Mutational analysis of a minibinder designed against Lon protease

The starting design is a 67-residue minibinder that sits against Lon protease from Actinomycetes using two strands, a loop and a helix.

Target sequence: MSDTLPMFPLGTVLFPGVSVPLTVFEDRYRALVHHLLRIEDPIQRVFGTVGIRDGYELGDHGAQSLYRTGVKVLLTEVEPHADGTFSVVAVGLERIELGELDTSGLFPVGHIESRPEPEDDVDPVLLERARSTFTAYRAALAELRADPYSGALPRDPSYLSWTLAACAPLPMPQRQSLLEADNASERLLLVSDLLQGELQAMNVIPSLPATDVARDRWSPN

Starting binder sequence: SNKKYRYKVQVVVFSKKGEILPAQEVTQDMTLDQAMRQAAKFIRNALEEFDPKDVTIRASIKRLDGQ

Computed backbone of the complex, before any changes:
Amino acid sequence: MSDTLPMFPLGTVLFPGVSVPLTVFEDRYRALVHHLLRIEDPIQRVFGTVGIRDGYELGDHGAQSLYRTGVKVLLTEVEPHADGTFSVVAVGLERIELGELDTSGLFPVGHIESRPEPEDDVDPVLLERARSTFTAYRAALAELRADPYSGALPRDPSYLSWTLAACAPLPMPQRQSLLEADNASERLLLVSDLLQGELQAMNVIPSLPATDVARDRWSPN
Amino acid sequence: SNKKYRYKVQVVVFSKKGEILPAQEVTQDMTLDQAMRQAAKFIRNALEEFDPKDVTIRASIKRLDGQ
Repeated sequence: MSDTLPMFPLGTVLFPGVSVPLTVFEDRYRALVHHLLRIEDPIQRVFGTVGIRDGYELGDHGAQSLYRTGVKVLLTEVEPHADGTFSVVAVGLERIELGELDTSGLFPVGHIESRPEPEDDVDPVLLERARSTFTAYRAALAELRADPYSGALPRDPSYLSWTLAACAPLPMPQRQSLLEADNASERLLLVSDLLQGELQAMNVIPSLPATDVARDRWSPN
Repeated sequence: SNKKYRYKVQVVVFSKKGEILPAQEVTQDMTLDQAMRQAAKFIRNALEEFDPKDVTIRASIKRLDGQ
């Protein structure tokens, strides 16, 4: 039996293990937040996210407008505002596949299935390449603007692959490809190639914007 | 046992005030030994990020047969 979740289609791609701030202003998504807050146990305040494909408007929820691989997320912080909007924080839990989407109620509800990633032995050479590429990327950002990252990267290869995907300021299709990668090795290869491209672009155009994407709470010792 | 069951493995980090910090979760078919190793991996990831004296780490392994 597939599970159902409240669904919040977004103009960005979220990743397992990564926290993200969201602004909630549309009536249907304010209703979703109110629904979650009625759940007494805060670790059960979960909803699903999927990206909206490039070329579609943010309110378009038709079958062709949404990516089908998304992330189940946990609502961790809620700040209500006087005008009825919310500032919230959500943390990615696990990758999911979206089936049928029901928009007949107060907020969208989707049929979802977990899409776990198979465990793989990541080549240490690949891990070092990914770490070195990101270190070079951060150094280049620091020379153009302040480096927004702090602390050490995760040691776990899977967690590292998600962290690097979240930190790269990539267009939606590239972020989605990182989410859809079959395993950590493939994601690390892909993100390394994409960061190399960003480095090359930064060397040609030194004033490239600094990224705002960072993992909250990954700042270790 | 060597049998695979559908497990949900979740680790949630709480601040001393009880606020939810990051969490990790996976749901898949695995053996109990695999589920326990997954929980340990999530706990280790949390301990790389947070000092254990500043947080409470809660891990759960739930078998989802018939749920």

The binder's first strand and the following loop cover a hydrophobic patch made of target Pro42, Ile43, Leu74 and Thr76. Its second strand runs past target Leu93, Glu94 and Pro116, and its helix faces target Arg155, Asp156 and Tyr159. Every binding effect described here, like every structure, is a computational prediction rather than a measurement. Each step mutates the template, meaning the best design so far; residues belong to the binder unless assigned to the target.

1. Glu25Arg+Gln28Trp alters the second strand, where Glu25 forms a salt bridge with target Lys72 beside target Leu93 and Glu94, and Gln28 rests on target Pro116. Predicted affinity falls sharply. The variant cannot be placed reliably, but arginine may repel the target's lysine, and either new side chain may be too large.

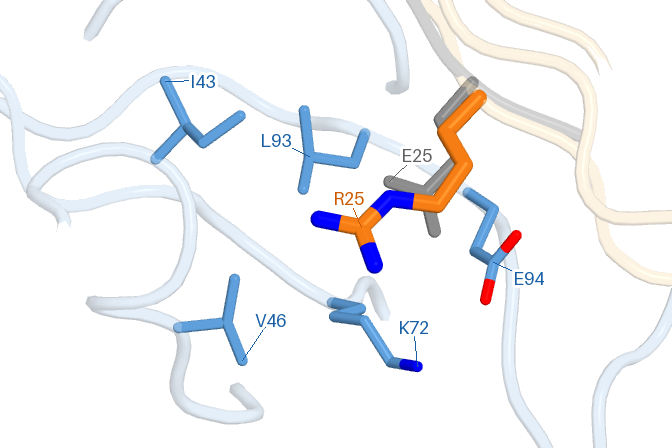
Glu25Arg near target Lys72, Leu93 and Glu94, with the old side chain in gray, the new one in orange and target residues in blue. The close-ups each come from a single predicted structure, whose polar contacts are dashed; the description keeps to bonds found in a majority of the models.

2. In Gln10Ile+Thr27Ser, the glutamine being replaced grazes target Ile43, and the threonine hydrogen-bonds to target Glu94. The variant is predicted to bind more weakly. Its position is uncertain, though serine, lacking threonine's methyl group, may support the strand less well.

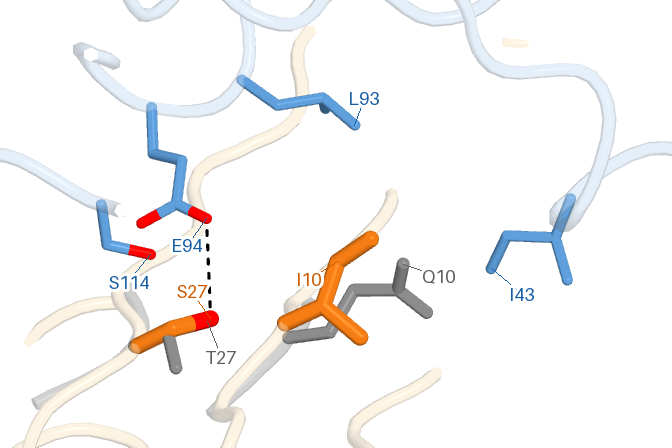
Thr27Ser and Gln10Ile with target Ile43, Glu94 and Ser114.

3. Val12Phe+Glu25Ala enlarges a first-strand residue touching target Ile43 and removes the carboxylate near target Lys72 and Glu94. Predicted affinity rises, and this variant becomes the template. Phe12 reaches target Leu74 as well as Ile43, while Ala25 gives up the salt bridge but stays against target Leu93. Fuller hydrophobic coverage, relief of repulsion from target Glu94, or both could be responsible.

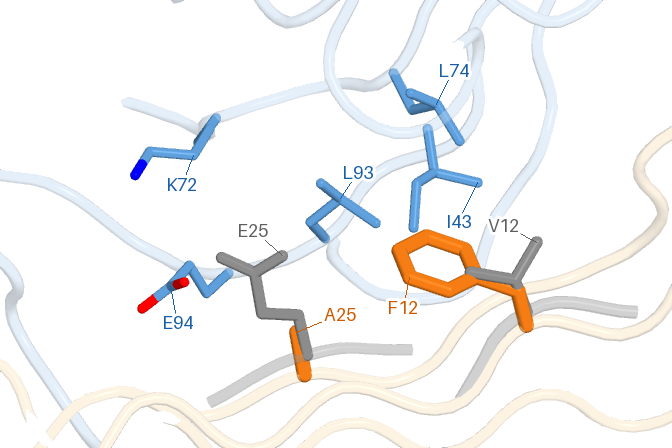
Glu25Ala and Val12Phe with target Ile43, Lys72, Leu74, Leu93 and Glu94.

4. Gln28Leu+Asn45Tyr replaces two amides, one on the second strand against target Pro116 and one on the helix against target Asp156. The pair is predicted to diminish binding greatly. No dependable arrangement emerges; one possibility is that a large ring fits poorly beside the target's aspartate.

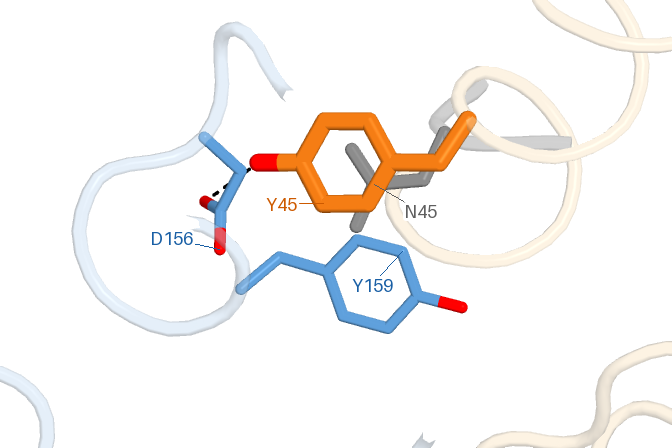
Asn45Tyr beside target Asp156 and Tyr159.

5. Asn45Arg+Arg58Lys changes the same neighbour of target Asp156, along with a third-strand arginine that brushes target Asp41 and Ile43. Predicted affinity falls. The new contacts are unresolved, but since arginine's charge should suit an aspartate, its length at position 45 may be the difficulty.

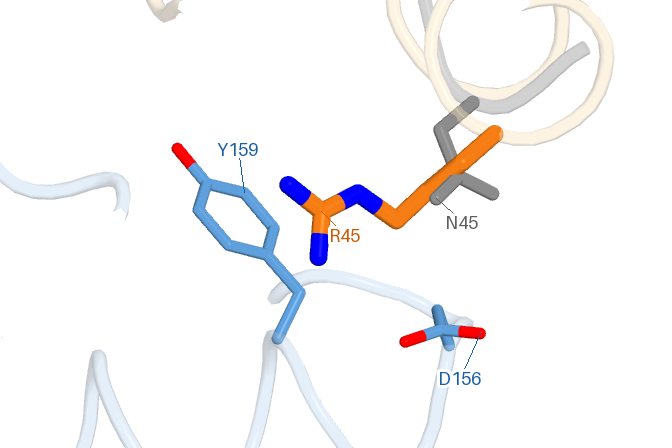
Asn45Arg beside target Asp156 and Tyr159.

6. Ala25Ile+Glu48Leu+Arg58Asn involves contacts with target Leu93, target Arg155 and, marginally, target Asp41 and Ile43, respectively. This design is predicted to bind much more weakly, and its placement is unreliable. Isoleucine could crowd the strand, and leucine cannot complement the charge of the target's arginine.

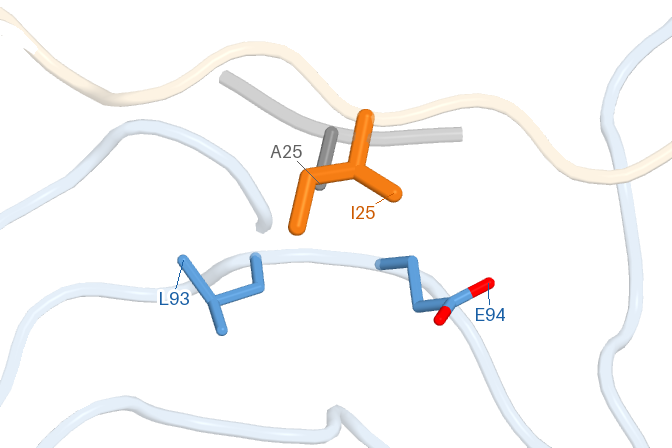
Ala25Ile next to target Leu93 and Glu94.

7. Two loop residues change in Ile20His+Phe50Leu: Ile20 lies against target Pro42, Leu74 and Thr76, whereas Phe50 has no consistent partner. A large fall in predicted affinity follows. Without a trustworthy model of the complex, one can only infer that polar histidine is a poor match for the hydrophobic patch.

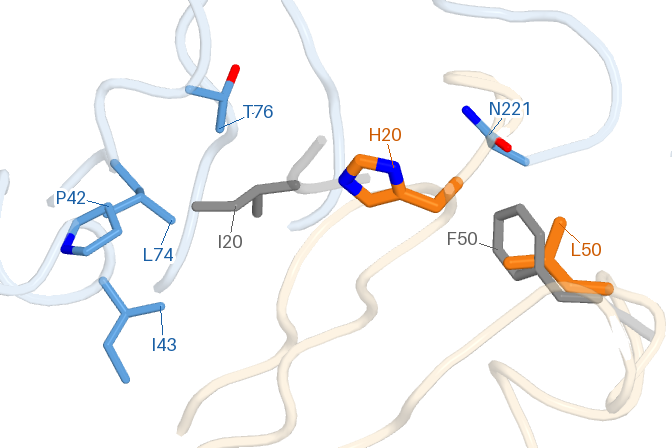
Ile20His and Phe50Leu, overlaid on the template's pose, with target Pro42, Leu74, Thr76 and Asn221.

8. Phe14Gln+Gln24Arg+Phe42Tyr replaces a ring resting on target Ile43, a glutamine against target Tyr159 and a helix residue that just reaches that tyrosine. Together they are predicted to diminish binding severely. The geometry is left undetermined, although losing hydrophobic cover over target Ile43 is a plausible cost.

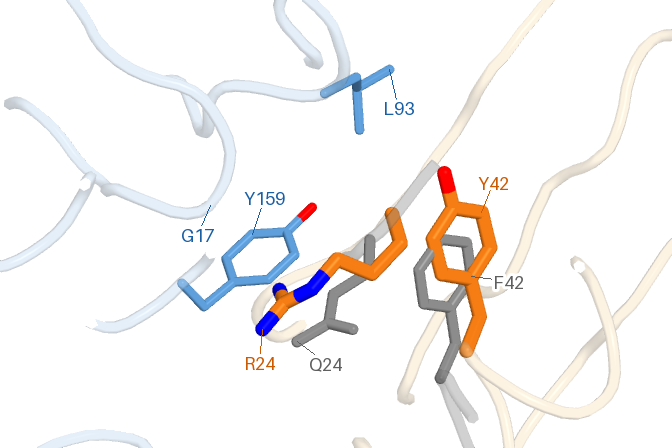
Gln24Arg and Phe42Tyr with target Gly17, Leu93 and Tyr159.

9. Pro22Phe+Lys41Arg changes a second-strand proline that skims target Val91 and a helix lysine that forms salt bridges with target Glu119 and Asp156. The variant is predicted to bind much more tightly and is carried forward as the template. Phe22 meets target Tyr159, Arg41 lies along target Asp156 and keeps that salt bridge, and Glu48 gains a hydrogen bond to the backbone of target Arg155. The aromatic contact and the arginine's closer fit may both help, but their shares cannot be separated.

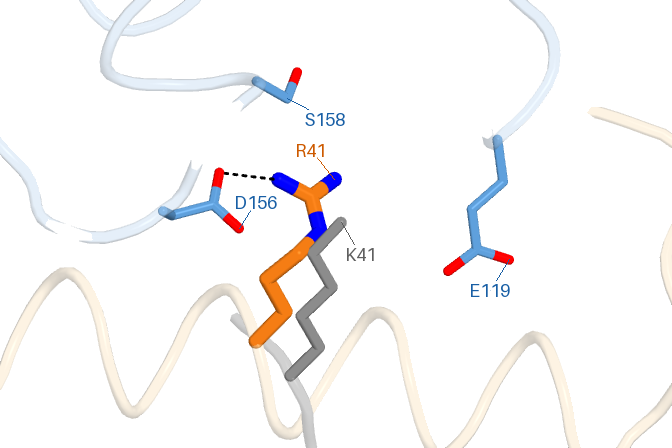
Lys41Arg with target Glu119, Asp156 and Ser158.

10. In Gln28Met+Glu49Phe+Lys62Arg, the glutamine contacts target Pro116, the glutamate now only grazes target Tyr159, and the lysine has no lasting contact. The combination is predicted to boost binding, making it the new template. Met28 remains on target Pro116, Arg62 stays off the interface, and Phe49 settles against target Ala152, Pro154 and Pro220. Thr27 also gains contact with target Ser114, and Glu48 with target Pro154. Burying a ring among nonpolar loop residues is a likely contribution, though no variant isolates it.

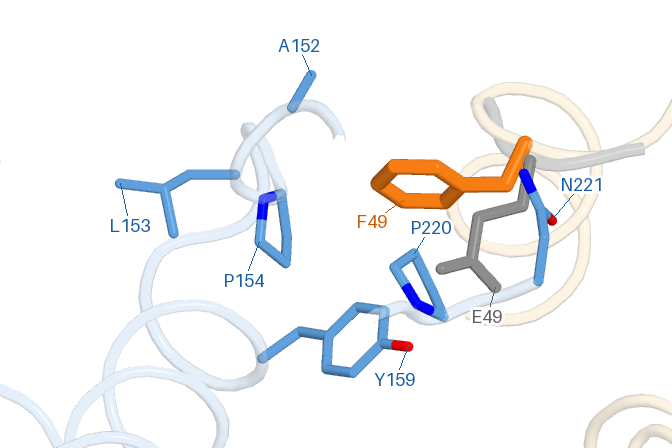
Glu49Phe among target Ala152, Pro154, Tyr159 and Pro220.

11. Phe12Val+Leu21Gln+Gln38Leu replaces the ring on target Ile43 and Leu74, a leucine with no regular contact, and a helix glutamine hydrogen-bonded to target Glu119. Predicted affinity falls steeply. No clear binding mode is found, but valine presumably covers less of the patch, and a leucine side chain cannot make the hydrogen bond.

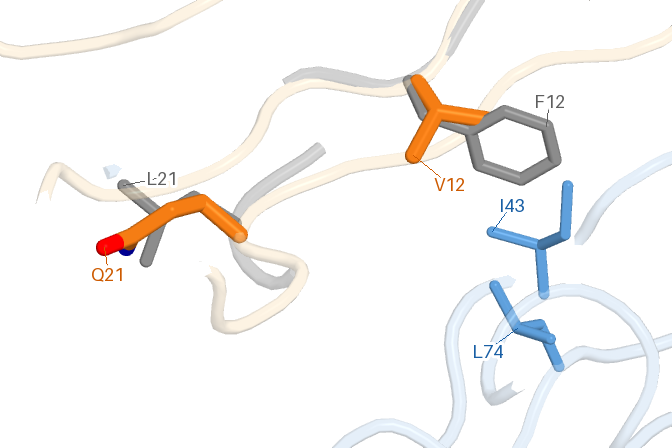
Leu21Gln and Phe12Val, overlaid on the template's pose, with target Ile43 and Leu74.

12. Ile20Gln+Gln38Arg alters the loop residue now spanning target Pro42, Ile43, Leu74 and Thr76, and the partner of target Glu119. Much weaker binding is predicted. Arg38 and Arg41 both form salt bridges with target Glu119, yet Gln20 retains only target Leu74 and Thr76. The added charge pairing apparently cannot make up for lost hydrophobic contact.

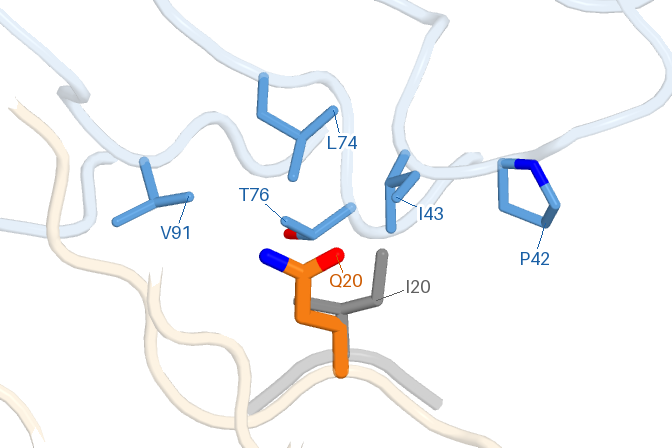
Ile20Gln with target Pro42, Ile43, Leu74 and Thr76.

13. Ile20Leu+Glu48Asp puts an isomer on the same patch and shortens the glutamate that touches target Pro154 and bonds to target Arg155. These mutations are predicted to diminish binding strongly. Leu20 loses target Pro42 and Ile43, Asp48 keeps only the salt bridge to target Arg155, and Arg6 leaves target Met1. Because leucine and glutamine lose the same contacts, position 20 probably depends on shape as well as hydrophobicity.

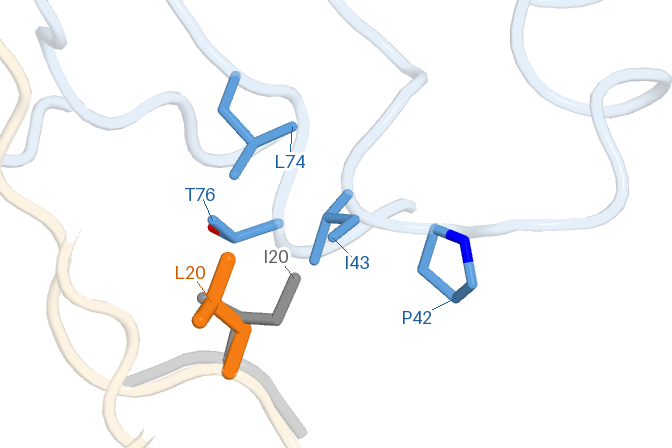
Ile20Leu with target Pro42, Ile43, Leu74 and Thr76.

14. Thr27Ser+Glu48Ser+Phe49Arg changes the threonine on target Glu94 and Ser114, the glutamate on target Pro154 and Arg155, and the ring on target Ala152, Pro154 and Pro220. Predicted affinity falls far below the template's. Ser27 keeps only the backbone hydrogen bond to target Glu94, Ser48 disengages, and Arg49 touches target Pro220 and hydrogen-bonds to target Tyr159. The losses seem to outweigh the gains, which include a backbone hydrogen bond between Ala25 and target Leu93.

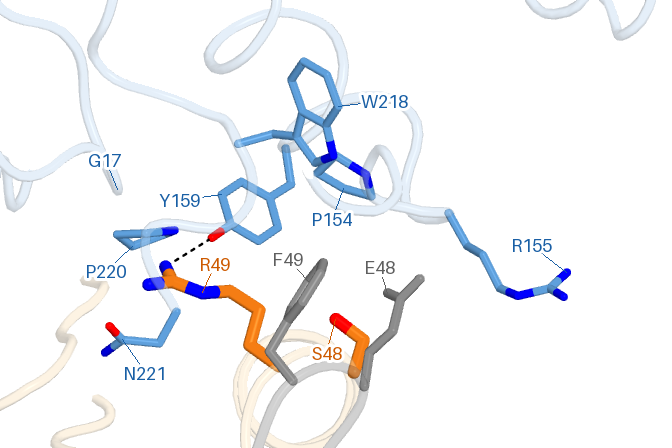
Phe49Arg and Glu48Ser with target Pro154, Arg155, Tyr159 and Pro220.

15. Asn45Phe+Phe49Arg replaces the asparagine against target Asp156 and Tyr159, together with the ring on the target's nonpolar loop residues. The design is predicted to bind far more weakly. Phe45 contacts only target Tyr159, and Arg49 scarcely reaches target Gly17 and Tyr159. Arg41 and Glu48 also lose packing, so the helix may sit less well even though the second strand gains contacts.

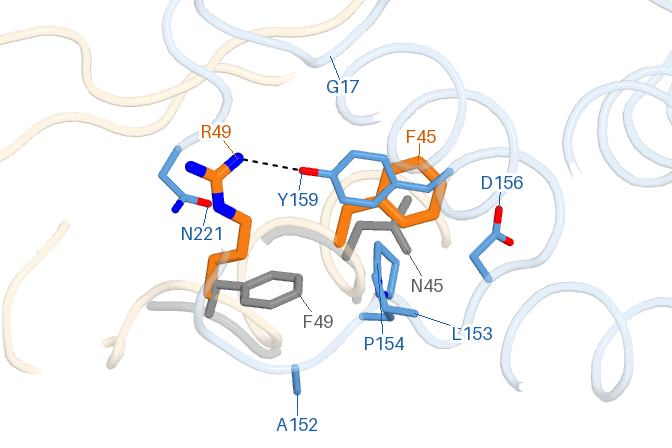
Phe49Arg and Asn45Phe with target Ala152, Pro154, Asp156 and Tyr159.

16. Met28Tyr+Gln38Trp places aromatic rings where methionine meets target Pro116 and glutamine hydrogen-bonds to target Glu119. Predicted affinity again falls sharply. Crowding is conceivable, but the modelled complex is too uncertain for its contacts to explain the result.

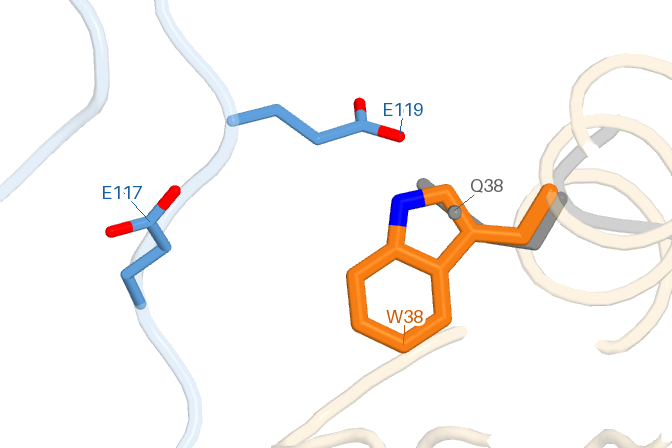
Gln38Trp, overlaid on the template's pose, near target Glu117 and Glu119.

17. Phe22Val+Gln24Asp+Ala25Leu acts on the second strand, where Phe22 leans on target Tyr159, Gln24 brushes it, and Ala25 touches target Leu93. The set is predicted to diminish binding greatly, leaving no well-defined orientation. Valine may fall short of the tyrosine, and leucine may be too bulky at position 25, as suspected for isoleucine and arginine.

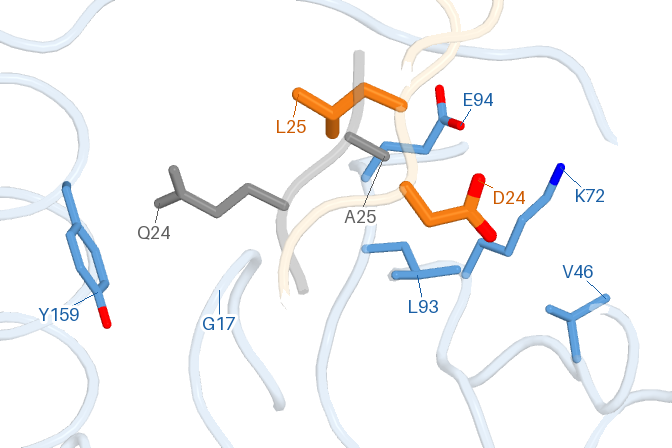
Ala25Leu and Gln24Asp with target Lys72, Leu93, Glu94 and Tyr159.

18. Gln24Phe+Thr27Asn exchanges a glutamine at the edge of target Tyr159 and the threonine engaging target Glu94 and Ser114. This variant is predicted to bind more weakly. Phe24 takes over target Tyr159 from Phe22, which now meets target Gly17 and Val91, while Asn27 hydrogen-bonds to target Ser114 and releases target Glu94. The new ring thus seems to add little to offset the lost bonds, and Ile20 also loses target Pro42.

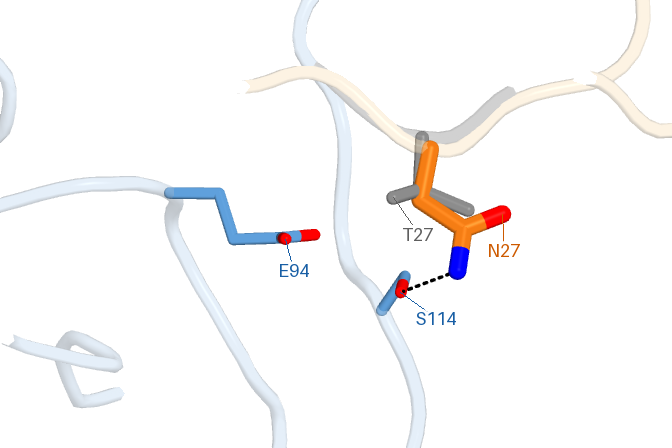
Thr27Asn with target Glu94 and Ser114.

The best design overall is the template from step 10, which carries Val12Phe+Pro22Phe+Glu25Ala+Gln28Met+Lys41Arg+Glu49Phe+Lys62Arg. It is predicted to bind much more tightly than the starting design, and its interface is modelled with confidence.

Final binder sequence: SNKKYRYKVQVFVFSKKGEILFAQAVTMDMTLDQAMRQAARFIRNALEFFDPKDVTIRASIRRLDGQ

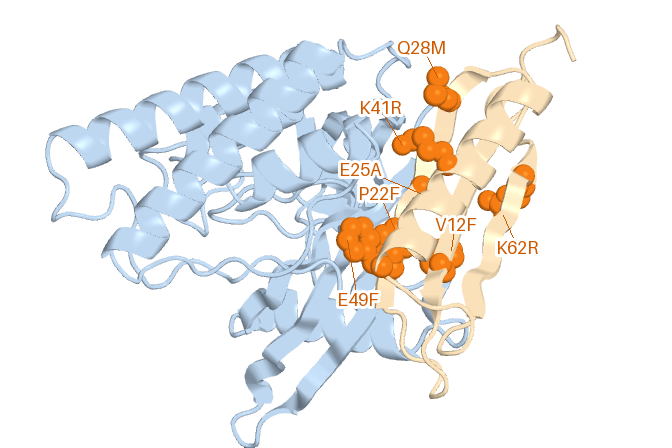
The whole final complex, with the target in pale blue, the binder in pale orange and side chains that differ from the start as orange spheres.

Because the mutations always come in groups, preferences at single positions are inferences. The predictions favor well-fitted hydrophobic side chains in three places: Phe12, Phe14 and Ile20 over the patch around target Ile43 and Leu74, Phe22 against target Tyr159, and Phe49 among target Ala152, Pro154 and Pro220. Along the second strand they favor a small Ala25 at target Leu93, a hydrogen-bonding Thr27 at target Glu94 and a flexible, unbranched Met28 at target Pro116. On the rest of the helix they favor polar partners of suitable length, with Gln38 at target Glu119, Arg41 and Asn45 at target Asp156, and Glu48 at target Arg155.

The predictions disfavor polar residues on the hydrophobic patches, larger side chains at positions 25, 38 and 45, and rings or leucine at position 28. Even the conservative Ile20Leu, Thr27Ser and Glu48Asp appear only in variants with lower predicted affinity, and a new salt bridge or hydrogen bond seems a poor trade for established hydrophobic packing.